Designing a minibinder against YbeY

The starting design is a 76-residue minibinder that lays its second helix across the bacterial endoribonuclease YbeY. The structures are computed, and every effect on binding is a judgment drawn from a predicted interface, not a measurement.

Target sequence: MLENKIIVEVNDLTNSDFENSLFFDIVESTIEKSGIECLKRKKISISLALVAPEEMQKLNSQCRNKNEVTDVLSFSEFGADDLCQNKEEEIYLGEIVICPSYIEKSSVLQNVTFEYELAYIVSHGVLHLLGFLHSEKMFSLQEDAVKKVLNKK

Starting design: MEFLMRILLEVINNTGVARMAESKGELENLAPLVAARFRRRLRREGHPLPTYEEIKEVLAELIRESKPEDFNLRPQ

Here is the predicted structure of the unmutated complex.
């Protein structure tokens, strides 16, 4: 049996020096923890964009009618019921847009590391692309995925 | 520039991004999303991947040289 092939295209529009391996590990862990059977033998790709607060505010205003900065926006390729109906060998889940400076401020307020908060938020975005709604199951999956990545030493 | 503008126009119109805007000027607010979809298209076709700054330049030129009717914008 072939394992999943996961591709994360990182578009760092903030000119930060983030290690792409962290984003790959978070996305991979989250997809694994999601337990979605129809994805297990497919090539999976996601775009992840890191934006400044001004760019996030414009996107949130234009696409969600909220004139404010936020931590993450997700633009899924599939509706919740459509994901497993796709029979293609490679599946593009969509785009995740994050605002690292906003996430860093949030991490201070939450009294967690920036790395933890970043992993948590990216995992959240991945689960939304997979069609999950806010629930205790979703939050539990996020925590499990993040712990797996951050406890790898 | 002409090659990149042609492909960018196709990406904007064929991936649904244009429908998120009511005017061609509003397309600039979607630059992060446009860039992700544009780079994805170029990667799949084996072309060099422009930087975000280069994509913004191509987008600005495309908007300047195009009429609103050239985009499949959201109806008013």
């Amino acid at each position: 049996m072939l394992e999943n092939k996961i591709i994360v295209e990182v578009n760092d529009l903030t000119n930060s020096d983030f290690e792409n391996s962290l984003f790959f590990d978070i996305v991979e862990s989250t997809i694994e923890k999601s337990g979605i059977e129809c994805l297990k033998r497919k090539k999976i790709s996601i775009s992840l964009a890191l934006v400044a607060p001004e760019e996030m505010q414009k996107l949130n205003s234009q696409c969600r009618n909220k004139n404010e900065v936020t931590d993450v926006l997700s633009f899924s390729e599939f509706g919740a019921d459509d994901l497993c109906q796709n029979k293609e060998e490679e599946i593009y889940l969509g785009e995740i847009v994050i605002c690292p400076s906003y996430i860093e401020k949030s991490s201070v307020l939450q009294n967690v590391t920036f790395e933890y908060e970043l992993a948590y938020i990216v995992s959240h975005g991945v689960l939304h692309l997979l069609g999950f709604l806010h629930s205790e199951k979703m939050f539990s999956l996020q925590e499990d995925a993040v712990k797996k990545v951050l406890n790898k030493k | 520039m002409e090659f990149l503008m042609r492909i960018l126009l196709e990406v904007i119109n064929n991936t649904g991004v244009a429908r998120m805007a009511e005017s061609k000027g509003e397309l600039e607010n979607l630059a992060p999303l446009v860039a992700a979809r544009f780079r994805r298209r170029l990667r799949r076709e084996g072309h060099p991947l422009p930087t975000y700054e280069e994509i913004k330049e191509v987008l600005a030129e495309l908007i300047r040289e195009s009429k609103p009717e050239d985009f499949n914008l959201r109806p008013q």

The binder's M20, E26, N29 and L30 gather around Q62, on a target helix. Further along, its P32, L33, R37, R39, R40 and R43 reach the target's strands, while Y52 joins in from the binder's third helix. Each design below modifies the current lead, the best design so far.

1. Problem: The binder's L49, in a loop, has no steady contact, while Y52 packs against the target's L13 and E55 and hydrogen-bonds to E55. Are L to E at position 49 and Y to H at position 52 predicted to improve the fit?

Solution: No, predicted binding worsens. E49 touches nothing steadily, H52 keeps only L13, and the binder's E26 loses its hydrogen bond to the target's Q62. Histidine may be too short to reach E55, though either change could be responsible.

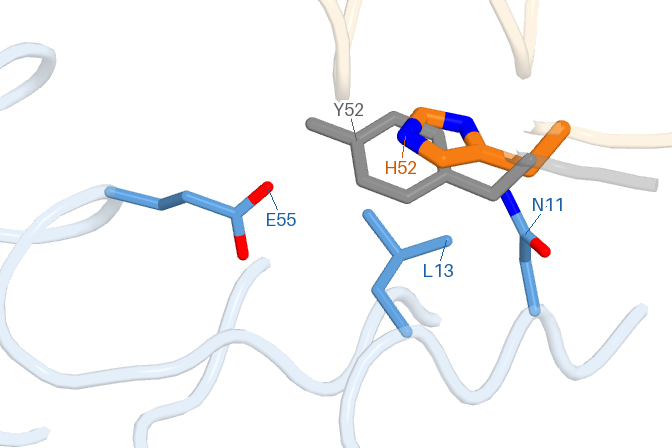
Y to H at position 52 near target N11, L13 and E55, with the old side chain gray, the new one orange and target residues blue. Only one of the repeated predictions is pictured each time, with dashes for its possible hydrogen bonds; the discussion ignores those that don't recur across predictions.

2. Problem: The binder's P32 rests on the target's V51, E55 and L59. Does P to V at position 32 reduce predicted binding?

Solution: No, it increases it, and this becomes the current lead. V32 keeps V51 and E55 and trades L59 for V97, although the binder's Y52 stops packing on E55. Branched valine probably suits the two target valines, and removing proline may steady the helix.

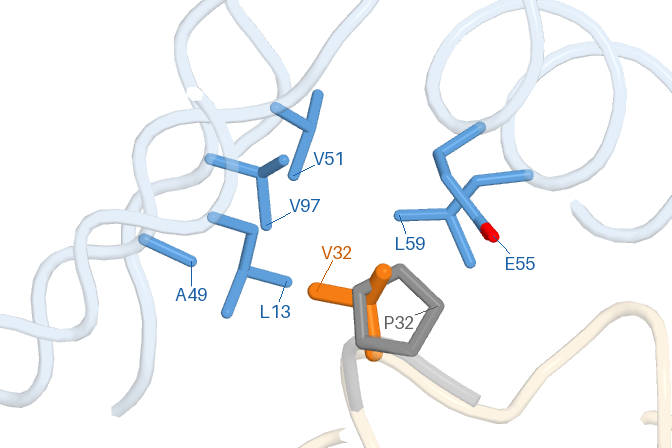
P to V at position 32, with target L13, A49, V51, E55, L59 and V97.

3. Problem: The binder's E26 packs on and hydrogen-bonds to the target's Q62, and R37 packs and forms a salt bridge with the target's E95. Would E to D at position 26 with R to I at position 37 make a stronger or weaker candidate?

Solution: Weaker, the prediction suggests. Both residues still touch their partners, but the hydrogen bond and salt bridge disappear. Isoleucine cannot balance the charge of E95, a plausible cost that this pair does not isolate.

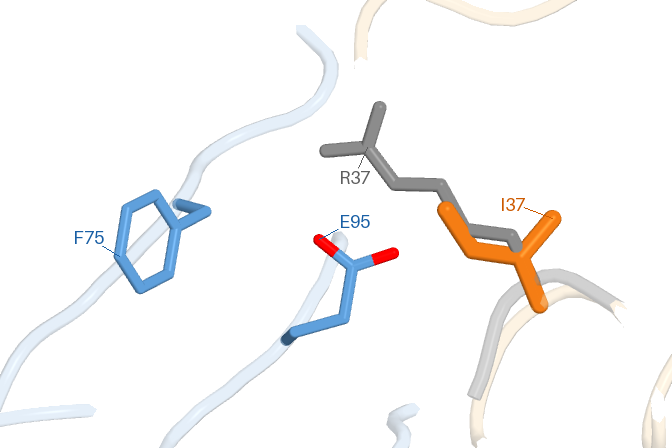
R to I at position 37, with target F75 and E95.

4. Problem: The binder's A36 only grazes the target's S47 and E95. Following A to L at position 36, how does the binder compare with the current lead?

Solution: It is predicted to bind far better and takes the lead. L36 packs against the target's N11, A49 and E95, apparently filling space that alanine leaves empty over the strands. The binder's V32 also gains L13 and Y52 regains its packing on E55, while L33 loses a contact with L59.

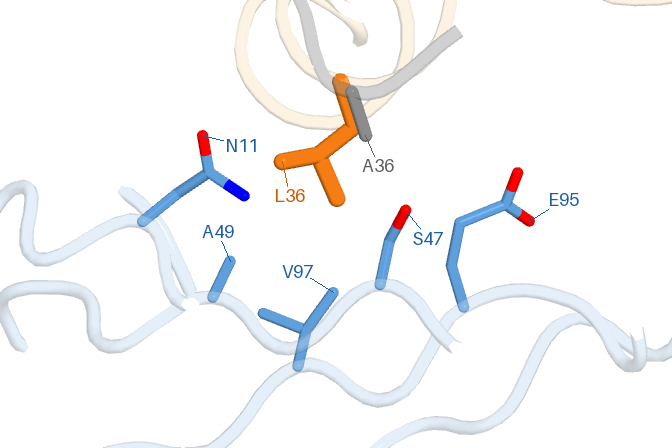
A to L at position 36, with target N11, S47, A49, E95 and V97.

5. Problem: The binder's M20, in a loop, makes a backbone hydrogen bond to the target's Q62, and L33 sits against the target's F75 and E95. Do M to Y at position 20 and L to V at position 33 improve the modelled fit?

Solution: No, predicted binding worsens. Y20 keeps the bond and adds C63 and F75, while V33 keeps F75 and swaps E95 for L59. Valine may fill its space less well, but the contacts do not clearly explain the decline.

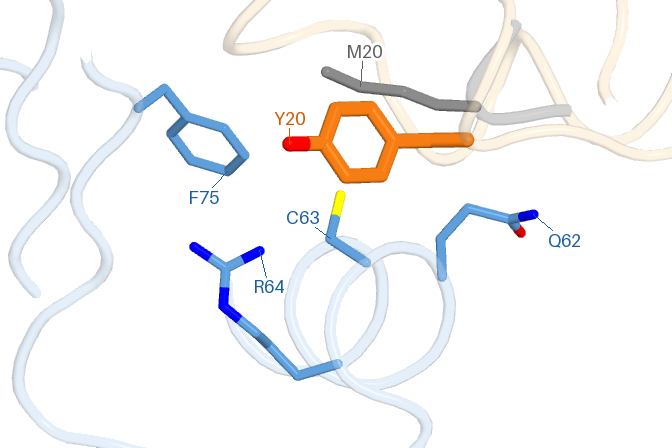
M to Y at position 20, with target Q62, C63, R64 and F75.

6. Problem: The binder's Y52 lies against the target's L13 and E55, hydrogen-bonding to the latter. Does Y to D at position 52 reduce predicted binding?

Solution: Yes, it reduces it. D52 touches only L13, as histidine did. Neither shorter side chain reaches E55, which suggests that tyrosine's length and hydroxyl matter. Aspartate may also repel that glutamate.

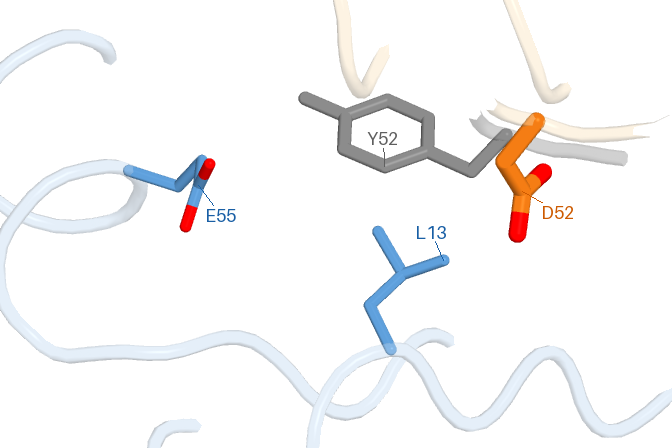
Y to D at position 52, with target L13 and E55.

7. Problem: The binder's E26 packs and hydrogen-bonds with the target's Q62. Would E to D at position 26, on its own, make a stronger or weaker candidate?

Solution: Neither; it seems equivalent in the prediction, and the lead stays. D26 keeps both interactions, so the shorter acid appears adequate. This points toward position 37 as the cost in design 3, although the lead has changed since.

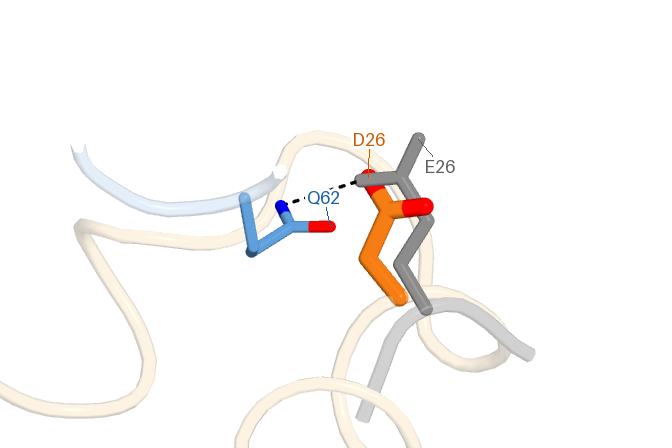
E to D at position 26, with target Q62.

8. Problem: The binder's V34 and A35, on the second helix, have no steady target contact. Following V to I at position 34 and A to F at position 35, how does the binder compare with the current lead?

Solution: It is predicted to bind better, and both changes carry forward. I34 still makes no steady contact, while F35 packs on the target's N11 and L13, and the binder's V32 lets go of L13. The ring plausibly extends the covered surface, but neither change is tested alone.

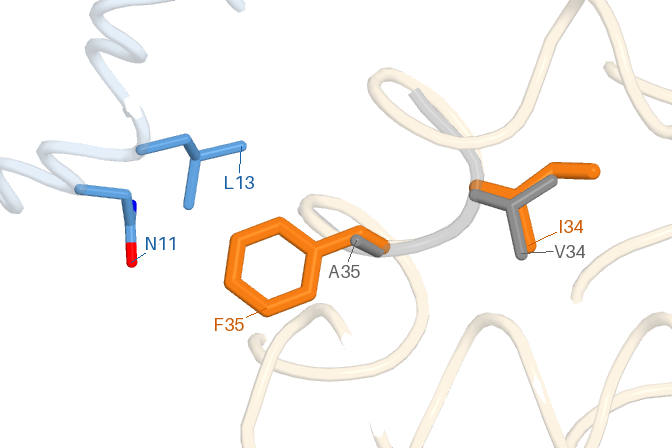
A to F at position 35 and V to I at position 34, with target N11 and L13.

9. Problem: The binder's N29 packs and hydrogen-bonds with the target's Q62, and R43 packs and forms a salt bridge with the target's E9. Do N to D at position 29 and R to Y at position 43 improve the modelled fit?

Solution: No, predicted binding worsens. D29 merely brushes K58, L59 and Q62, and Y43 has no steady partner. The binder's V32 regains L13, but its K56 loses a salt bridge to the target's E55. Any of the lost polar links could contribute.

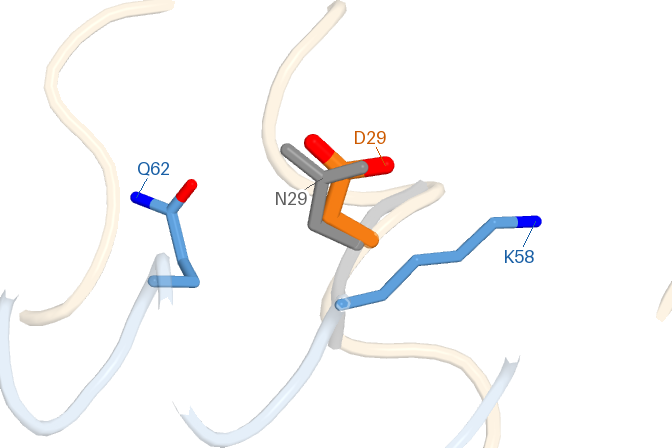
N to D at position 29, with target K58 and Q62.

10. Problem: The binder's L33 packs on the target's F75 and E95, and R43 pairs with the target's E9. Do L to R at position 33 and R to S at position 43 reduce predicted binding?

Solution: Yes, by a large margin, and the binder shifts on the target. R33 keeps F75 and forms a salt bridge with E95, but S43 loses E9. The binder's N29 also loses its bond to Q62, and K56 its bridge to E55. A charge may sit poorly at the hydrophobic position 33, though the two effects cannot be separated.

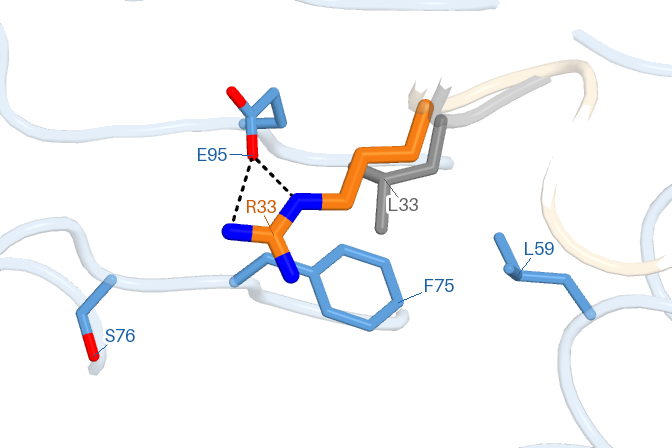
L to R at position 33, with target L59, F75, S76 and E95.

11. Problem: In the current lead, which now carries I34 and F35, E26 still packs and hydrogen-bonds with the target's Q62. Would E to D at position 26 make a stronger or weaker candidate here?

Solution: Neither; predicted binding is about the same, and E26 stays. This time D26 touches Q62 without the hydrogen bond, suggesting that the bond is dispensable.

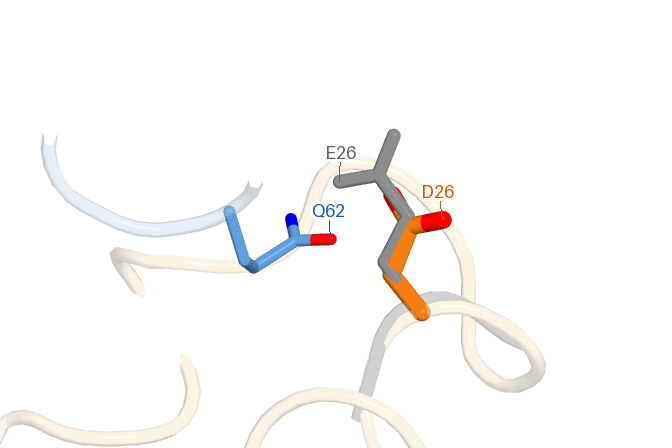
E to D at position 26, with target Q62.

12. Problem: The binder's E57, on the third helix, makes no steady target contact. Following E to R at position 57, how does the binder compare with the current lead?

Solution: It is predicted to bind comparably, and the lead stands. R57 finds no partner either, so the reversed charge is probably too distant to matter.

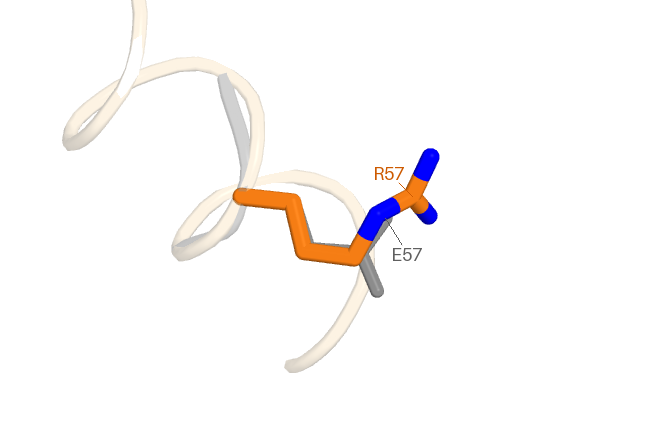
E to R at position 57, with no target residue close enough to draw.

13. Problem: The binder's E26 and L30 both pack on the target's Q62, and E26 hydrogen-bonds to it. Do E to D at position 26 and L to Y at position 30 improve the modelled fit?

Solution: No, predicted binding is far worse. Both still touch Q62, but its hydrogen bonds to binder positions 20, 26 and 29 vanish. Since D26 alone is neutral in this lead, tyrosine is the likely cause, perhaps by crowding Q62.

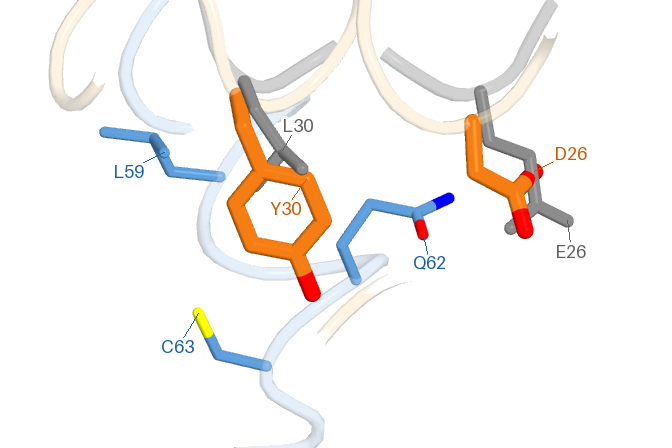
L to Y at position 30 and E to D at position 26, with target L59, Q62 and C63.

14. Problem: The binder's S66 lies in a loop without steady target contact. Does S to A at position 66 reduce predicted binding?

Solution: No, it holds, and the lead is unchanged. A66 also stays clear of the target, so the hydroxyl seems to add little at the interface.

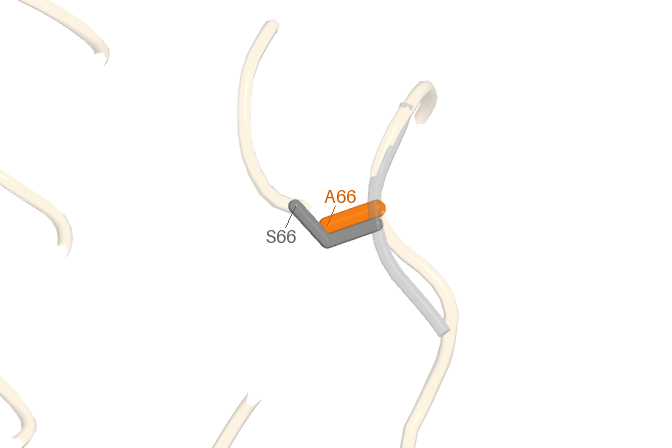
S to A at position 66, with no target residue close enough to draw.

15. Problem: The binder's R37 packs against the target's E95 and forms a salt bridge with it. Would R to Q at position 37 make a stronger or weaker candidate?

Solution: Weaker, according to the prediction. Q37 packs and hydrogen-bonds with E95, and the binder's L36 gains S47. A neutral hydrogen bond apparently does not replace the charge pair.

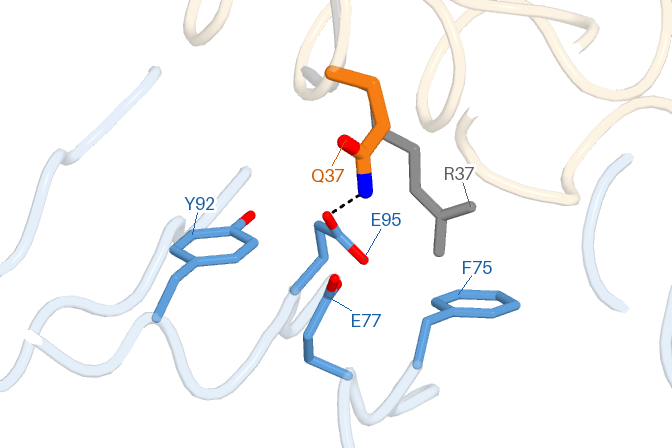
R to Q at position 37, with target F75, E77, Y92 and E95.

16. Problem: The binder's R37 remains paired with the target's E95. Following R to A at position 37, how does the binder compare with the current lead?

Solution: It is predicted to bind worse. A37 has no steady contact. The binder's L33 trades E95 for L59, L36 gains S47, and K56 loses its bridge to E55. Isoleucine, glutamine and alanine all lack the positive charge, the likeliest common explanation.

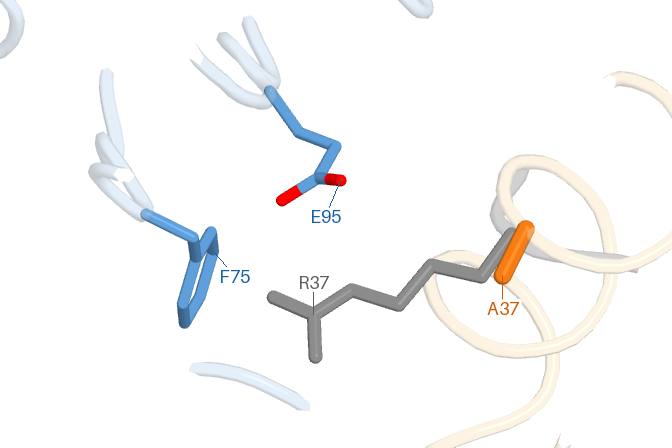
R to A at position 37, with target F75 and E95.

The best design overall is design 8, which carries V32, I34, F35 and L36. Its interface is confidently modelled, and it is predicted to bind far better than the start.

Final design: MEFLMRILLEVINNTGVARMAESKGELENLAVLIFLRFRRRLRREGHPLPTYEEIKEVLAELIRESKPEDFNLRPQ

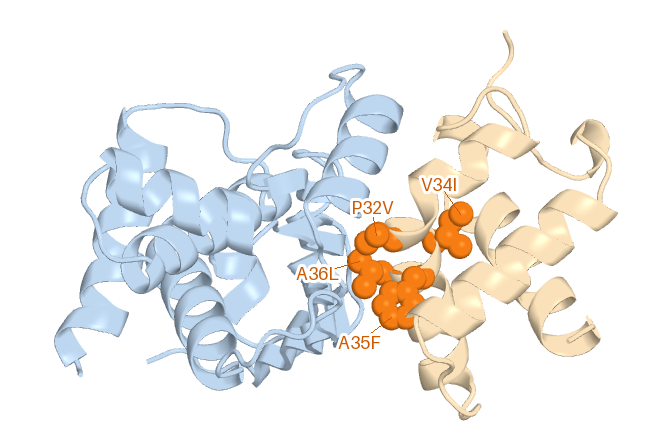
The whole final complex, with the target pale blue, the binder pale orange and side chains that differ from the start as orange spheres.

Against YbeY, the predictions favor a helix that lays hydrophobic side chains over the target's strands. Leucine at binder position 36, against N11, A49 and E95, gives the largest gain, and valine at 32 suits V51 and V97. Phenylalanine at 35, beside N11 and L13, is favored together with isoleucine at 34.

Around this core, the predictions favor arginine at 37 for the target's E95 and tyrosine at 52 for L13 and E55. Paired changes give less certain support for keeping L33 against F75, R43 against E9 and N29 against Q62. Position 26 accepts either acid, and positions 57 and 66 tolerate the changes tried. The things to avoid are a bulky ring at 30, a neutral residue at 37 and a short side chain at 52.